# Mutations in a nanobody modelled against a Fis family regulator

Target, a Fis family transcriptional regulator from Thiothrix fructosivorans (possibly one domain of it): MKTMISDDVREELDLAITKMTQNYLDQLEGMEPHNFYIFFQDEVDRPMLEFMMEYSKHNVNRASTYLGVNPLDLIAKLKRHNLL

Starting nanobody: QVQLVESGGGLVQAGGSLRLSCAASGRIDSDDAMGWFRQAPGKEREFVAVVVLRTGRTDYAHSVKGRFTISRDNAKNTVYLQMNSLKPEDTAVYYCAVIKEEDYGGVAAYWGQGTQVTVSS

Folding the sequences together gives this model.
């Protein structure tokens, strides 16, 4: 099944990503960016994990299936975001 | 390097109890998590219980909540799984794991060799 988000949500997402990236670059105070992909992934992961853990009723085995990640990876991400 | 030594598995009747132990040696950081997974014949390995070593926060699979308790002894780098009210469906090889975050958001896990738990009717 192929799922697409609406044009309105796409526009909001594009704008948010642009603002987040600019904010990150502004905080570097002249330093070169590095590891931006990890920073980006952390910011996206937090709300996604919060939502999917609630949706799964806080069931790690179920949430890992829904997310398509193994339970080890999910546990590590939950710990990283203080959700464990 | 992390090495894990598991003990406490065995044969027990339904309704009985067992306590698994897992002693970790090597590089263990306070921010690491340790936990238990299990794999029954013909099934995938599933999460059972986890504890974050620094904070003591725990989580459990829904199928074992209320019956199993994970605990830690940070001085010995050891975690325990107290298994009460055991059922035949708890029969599995139980694996201890140390879960570490790596640079760039990666995850490293170190596994024990597993200990068999068999619950008879």

The site is mostly helical. Target Leu72 and Ile75 form a hydrophobic patch covered by binder Phe37, Phe47, Ile99, Ala109 and Trp111. CDR2 gathers around target Leu84, while CDR1 meets target Lys79. In CDR3, Glu101 forms a salt bridge with target Arg80, and Tyr104 rests against target Ile38.

All structures and binding outcomes here are computed predictions, not measurements. Each variant mutates the running best, initially the starting nanobody.

## Leucine in place of Arg57, asparagine in place of Val107

The Leu57/Asn107 variant is dropped, being predicted to bind worse. Leucine cannot reproduce arginine's hydrogen bond to the backbone of target Leu84, and asparagine puts a polar amide where valine meets target Ala76. Either could matter, but the variant has no reliable pose.

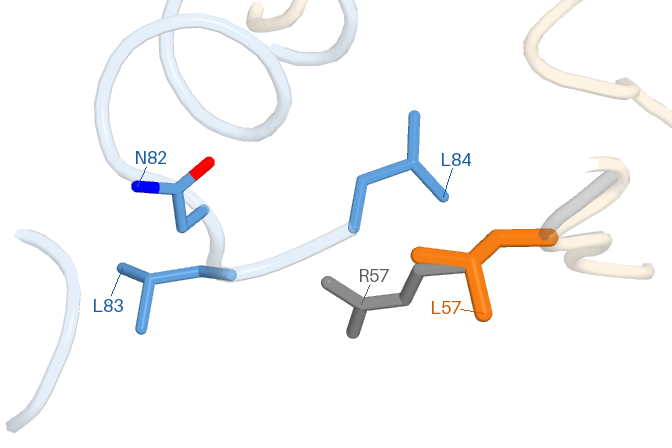
Leucine (orange) in place of Arg57 (gray), overlaid on the earlier pose, with target Asn82, Leu83 and Leu84 (blue). Dashes in these pictures mark polar contacts in a single prediction; the text goes by what most predictions agree on, which may be fewer bonds.

## Phenylalanine in place of Asp29, leucine in place of Tyr104

With Phe29 and Leu104, predicted binding comes out about equal to the running best, which stays unchanged. Neither residue at binder position 29 engages the target consistently. Leucine keeps tyrosine's contact with target Ile38, suggesting that this contact needs no aromatic ring.

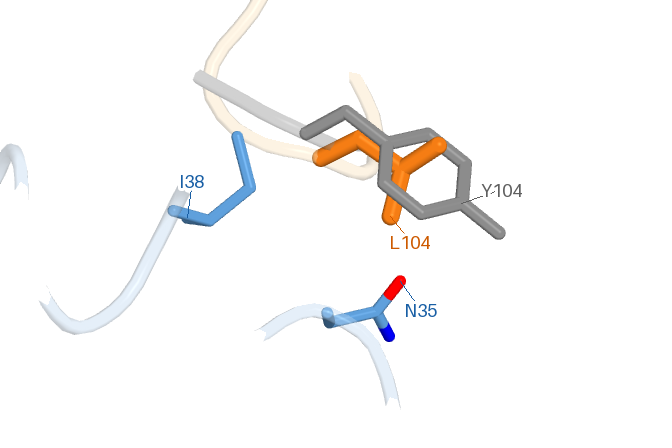
Leucine in place of Tyr104, with target Asn35 and Ile38.

## Valine in place of Arg57, lysine in place of Ile99

For the Val57/Lys99 variant, predicted affinity declines sharply, and its placement is uncertain. Lysine probably brings a charge against target Leu72 and Ile75, where isoleucine offers hydrocarbon. Valine's side chain also cannot hydrogen-bond to target Leu84.

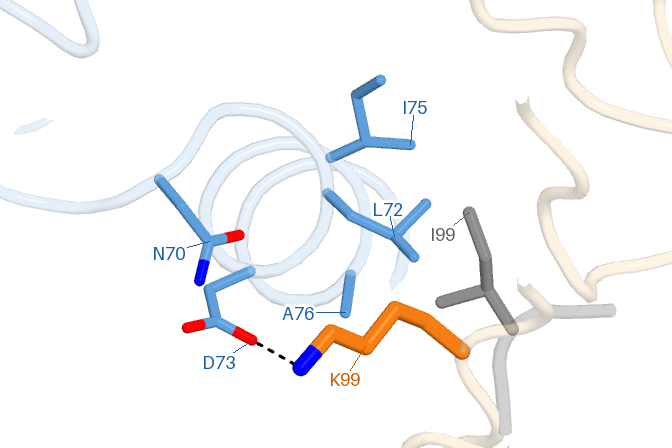
Lysine in place of Ile99, with target Leu72, Asp73 and Ile75.

## Glycine in place of Ile99, phenylalanine in place of Tyr104

The model suggests that Gly99 and Phe104 leave affinity far lower than before, with no dependable pose. Phenylalanine retains a ring for target Ile38, so the likelier cause is the gap glycine would leave over target Leu72 and Ile75.

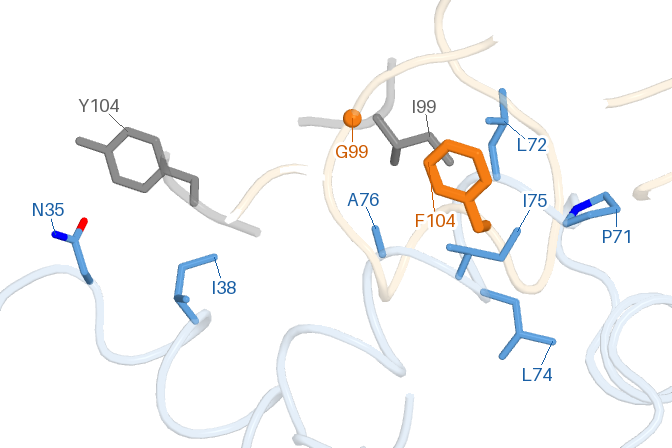
Glycine in place of Ile99 and phenylalanine in place of Tyr104, overlaid on the earlier pose, with target Ile38, Leu72 and Ile75.

## Leucine in place of Tyr104, phenylalanine in place of Gly105

The modelled grip of the Leu104/Phe105 variant tightens, making it the running best. Where glycine has no stable contact, phenylalanine lies against target Ile38, Phe39, Asp42 and Arg80. Leucine keeps target Ile38 and adds Asn35. Since Leu104 brings no gain alongside Phe29, the surface buried by the new ring is the likelier explanation.

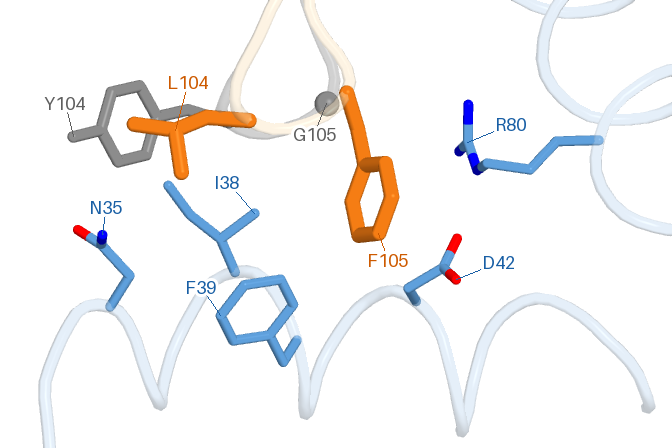
Leucine in place of Tyr104 and phenylalanine in place of Gly105, with target Asn35, Ile38, Phe39, Asp42 and Arg80.

## Methionine in place of Glu101, leucine in place of Val107

Binding is computed for the Met101/Leu107 variant, and the result is a large loss relative to the running best. Methionine cannot form the salt bridges that Glu101 now makes with target Lys79 and Arg80, and leucine may crowd target Ala76. No trustworthy pose separates these possibilities.

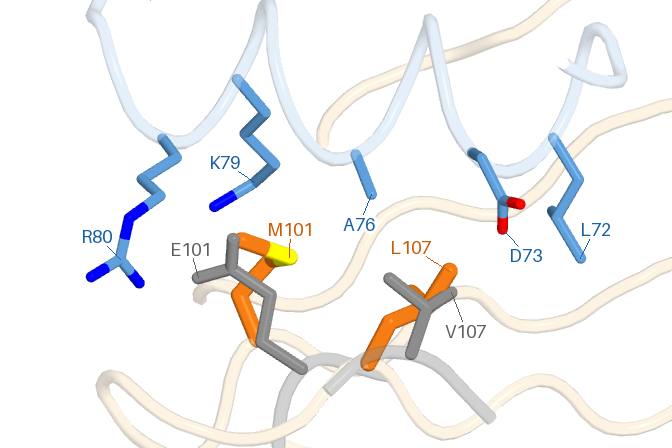
Methionine in place of Glu101 and leucine in place of Val107, with target Ala76, Lys79 and Arg80.

## Glutamate in place of Ala33, phenylalanine in place of Ala109

The Glu33/Phe109 variant is dropped, with far worse predicted binding and an unresolved pose. Glutamate could in principle pair with target Lys79, which Ala33 only grazes, but phenylalanine may be too large for alanine's place against target Leu72.

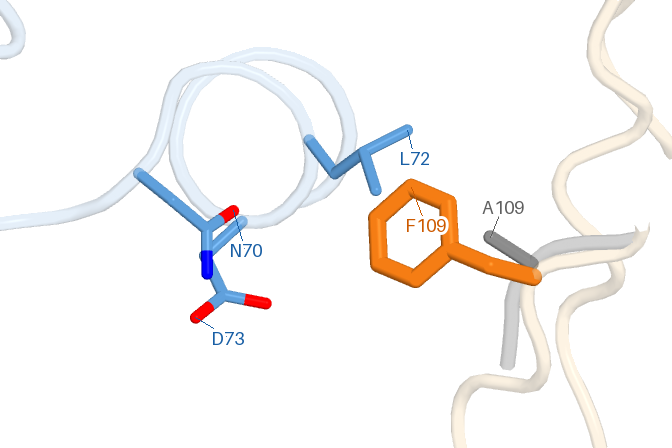
Phenylalanine in place of Ala109, overlaid on the earlier pose, with target Asn70, Leu72 and Asp73.

## Leucine in place of Arg57, tryptophan in place of Phe105

With Leu57 and Trp105, predicted binding comes out much weaker than for the running best. The complex cannot be placed reliably. Leucine forfeits the hydrogen bond to target Leu84, and tryptophan may overfill the space between target Ile38 and Arg80.

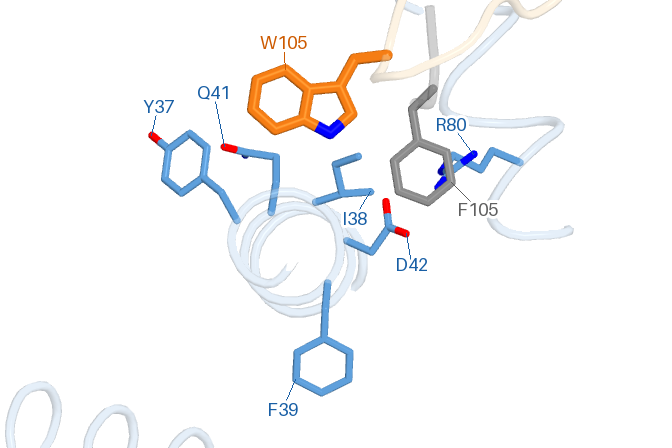
Tryptophan in place of Phe105, with target Ile38, Phe39, Asp42 and Arg80.

## Leucine in place of Ile99, threonine in place of Phe105

For the Leu99/Thr105 variant, computed affinity declines. Leucine still covers target Leu72 and Ile75, but the small, polar threonine keeps none of the ring's contacts, and binder Glu101 loses its salt bridge to target Arg80. These losses apparently outweigh new packing by binder Ala33 and Val50.

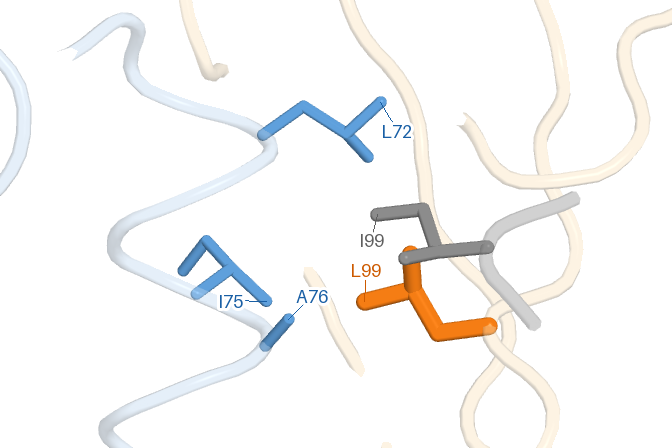
Leucine in place of Ile99, with target Leu72, Ile75 and Ala76.

## Alanine in place of Val52, leucine in place of Ile99

The model suggests that Ala52 and Leu99 leave affinity much lower, without a well-defined pose. Leucine can preserve isoleucine's contacts, as in the preceding variant, so suspicion falls on alanine, which may be too short for valine's contacts with target Lys79 and Leu84.

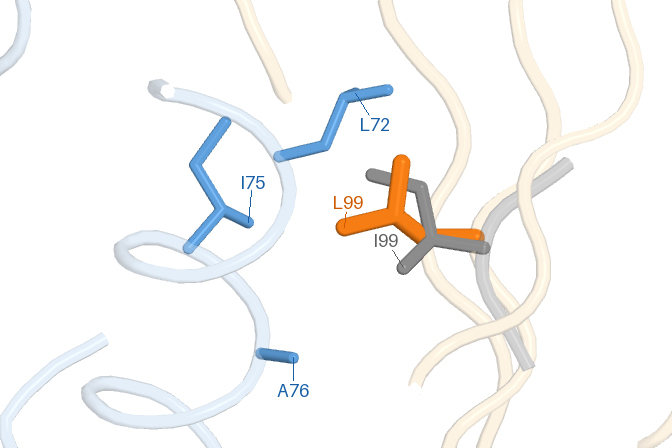
Leucine in place of Ile99, beside target Leu72, Ile75 and Ala76.

## Lysine in place of Arg57, leucine in place of Ile99

The predicted grip of the Lys57/Leu99 variant loosens. Both new residues keep their predecessors' contacts, including the hydrogen bond to target Leu84. However, binder Leu104 loses target Asn35, and binder Phe105 loses target Phe39 and Asp42, suggesting that even conservative mutations can shift CDR3.

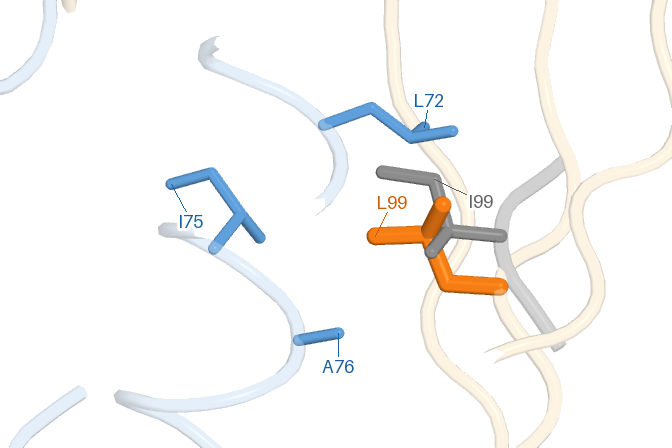
Leucine in place of Ile99, shown with target Leu72, Ile75 and Ala76.

## Proline in place of Val50, aspartate in place of Val52

Binding is modelled for the Pro50/Asp52 variant, and the result is a large loss, with no credible pose. Both valines touch target Leu84. Proline may distort the binder's strand, while aspartate would put a charge beside that hydrophobic side chain.

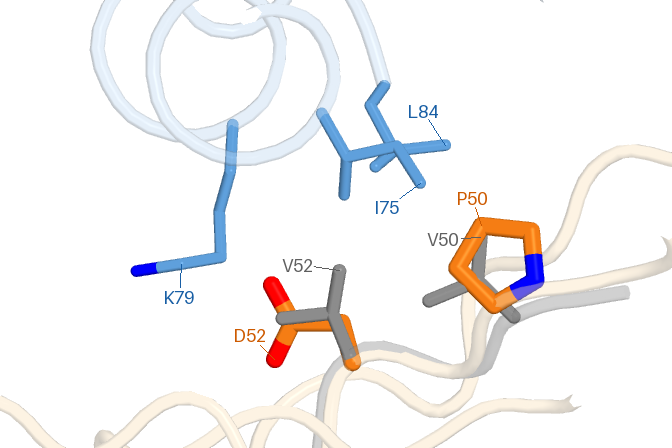
Proline in place of Val50 and aspartate in place of Val52, overlaid on the earlier pose, with target Ile75, Lys79 and Leu84.

## Leucine in place of Glu101, tyrosine in place of Phe105

The Leu101/Tyr105 variant is dropped, as it is expected to bind worse. Leucine touches target Ala76, Lys79 and Arg80 but gives up both salt bridges. Tyrosine retains only target Ile38, perhaps because its hydroxyl displaces the ring. Either change could account for the outcome.

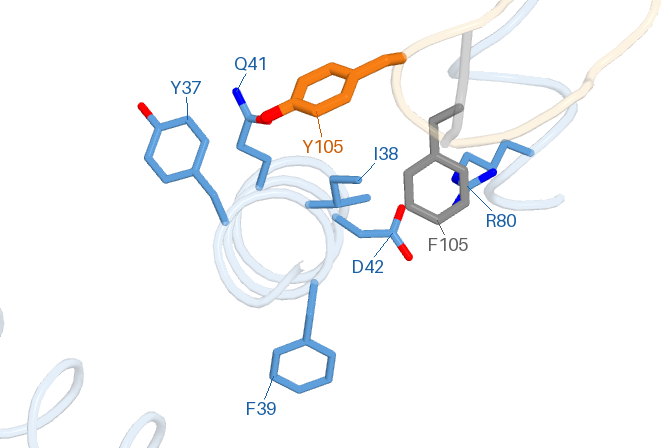
Tyrosine in place of Phe105, with target Ile38, Phe39, Asp42 and Arg80.

## Aspartate in place of Val52, isoleucine in place of Phe105

With Asp52 and Ile105, computed binding comes out weaker than for the running best. Aspartate gains a salt bridge to target Lys79, but binder Glu101 loses its own to that lysine, and binder positions 52 and 57 stop packing against target Leu84. Of the ring's former partners, isoleucine merely brushes target Ile38.

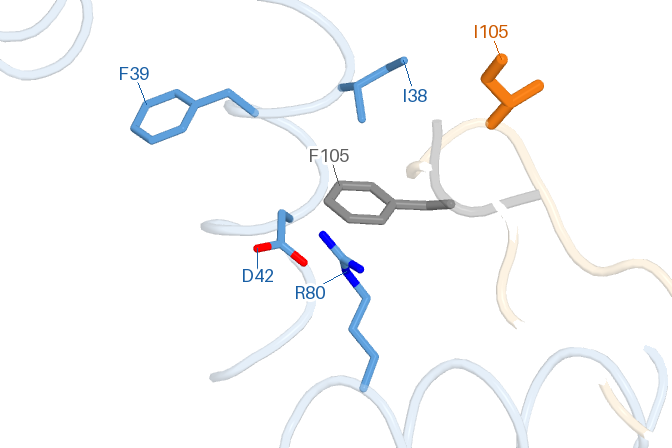
Isoleucine in place of Phe105, with target Ile38, Phe39, Asp42 and Arg80.

## Leucine in place of Ala33, glutamate in place of Gly106

For the Leu33/Glu106 variant, predicted affinity improves, and both mutations are carried forward. Alanine hardly reaches target Lys79, whereas leucine lies against both Lys79 and Ile75. Binder position 106 makes no lasting contact either way, so leucine is the more plausible contributor, though it is not tested alone. Target Ile75 also exchanges binder Ile99 for Val50, and target Lys79 loses its salt bridge to binder Glu101.

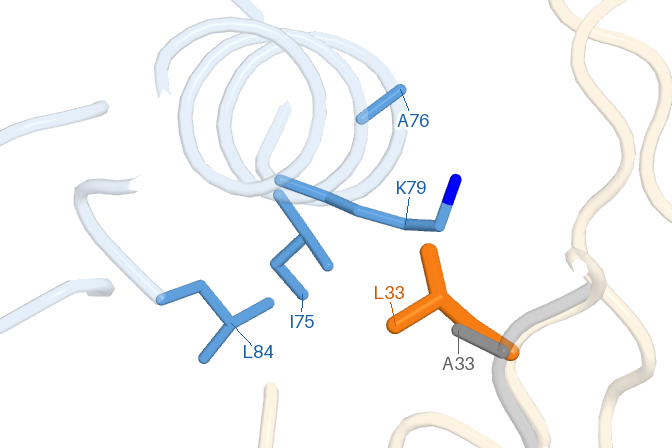
Leucine in place of Ala33, with target Ile75 and Lys79.

## Isoleucine in place of Leu33, leucine in place of Phe105

The model suggests that Ile33 and Leu105 leave affinity about where it was, so the running best stands. Isoleucine preserves the contacts with target Ile75 and Lys79. Leucine misses target Phe39 but reaches Ile38, Asp42 and Arg80, apparently replacing much of the ring's surface.

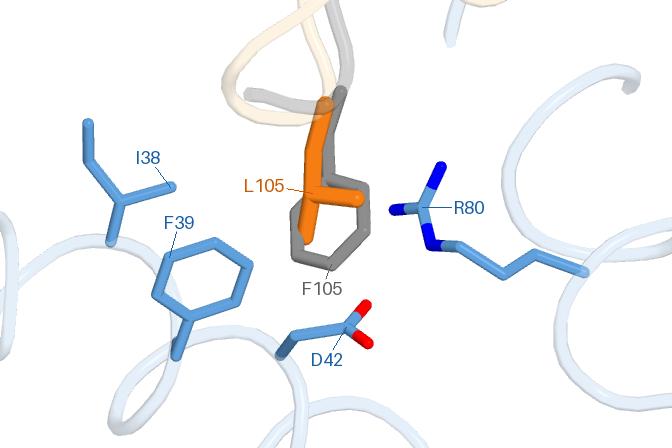
Leucine in place of Phe105, with target Ile38, Phe39, Asp42 and Arg80.

## Isoleucine in place of Leu33, valine in place of Phe105

The modelled grip of the Ile33/Val105 variant loosens greatly. Only position 105 differs from the preceding variant, which implicates valine, probably through its shorter reach. It touches target Ile38 and Arg80 but neither Phe39 nor Asp42, and binder Leu104 also loses target Ile38.

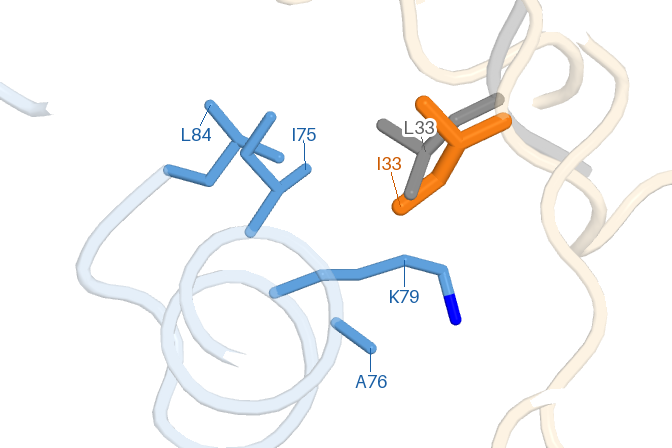
Isoleucine in place of Leu33, with target Ile75 and Lys79.

## Arginine in place of Asp59 and of Leu104

Binding is computed for the Arg59/Arg104 variant, and the result is a loss relative to the running best. Arg59 adds hydrogen bonds to the backbone of target His58 and Leu83, and Arg104 forms a salt bridge with target Asp42. Yet binder Val52 loses target Lys79, and binder Phe105 loses target Arg80. The new bonds may not repay the lost packing and the cost of desolvating two arginines.

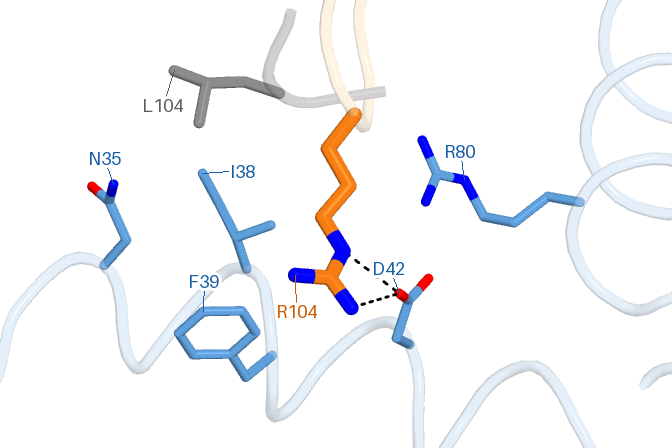
Arginine in place of Leu104, with target Ile38, Phe39, Asp42 and Arg80.

## Arginine in place of Lys100, glycine in place of Ala109

The Arg100/Gly109 variant is kept, being predicted to bind better. Local contacts do not explain this: binder position 100 has no persistent partner, and glycine only skims target Leu72, where alanine packs. The binder may settle differently, since its Phe37 gains target Pro71, its Ile99 regains target Ile75, and its His62 hydrogen-bonds to the backbone of target His58, although its Arg57 loses packing against target Leu84.

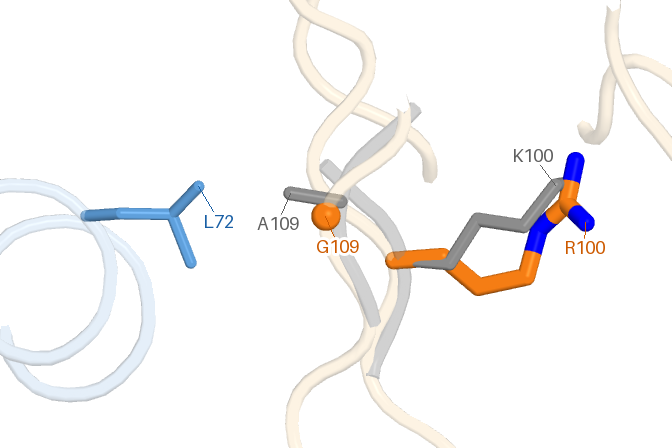
Arginine in place of Lys100 and glycine in place of Ala109, with target Leu72.

## Leu33, Arg100, Leu104, Phe105, Glu106 and Gly109 combined

The best design overall: QVQLVESGGGLVQAGGSLRLSCAASGRIDSDDLMGWFRQAPGKEREFVAVVVLRTGRTDYAHSVKGRFTISRDNAKNTVYLQMNSLKPEDTAVYYCAVIREEDLFEVAGYWGQGTQVTVSS

It is predicted to bind far better than the starting nanobody, with moderate confidence in the modelled interface.

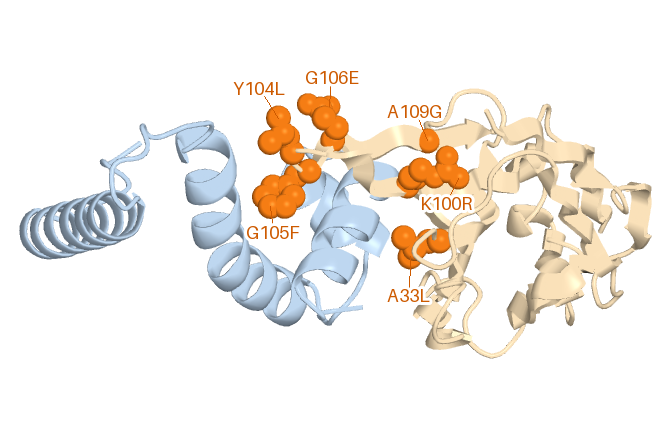
The whole final complex, with the target pale blue, the binder pale orange and side chains that differ from the start as orange spheres.

The predictions favor a hydrophobic core over target Leu72 and Ile75, supplied by binder Phe37, Phe47, Ile99, Val107 and Trp111. They favor extending it with phenylalanine or leucine at binder position 105, toward target Ile38, Asp42 and Arg80, and with leucine or isoleucine at position 33, toward target Lys79. Binder Leu104 and Val52 add nonpolar packing. At the edges, binder Glu101 complements target Arg80, while binder Arg57 and His62 hydrogen-bond to the target's backbone.

Because mutations come in pairs, most cautions are inferences. The predictions disfavor short side chains such as valine or threonine at binder position 105, and variants with isoleucine, tyrosine or tryptophan there also fare worse. They likewise disfavor charge or a cavity at position 99, bulk at 107 or 109, replacing Val52, Arg57 or Glu101, and adding salt bridges at the expense of close packing.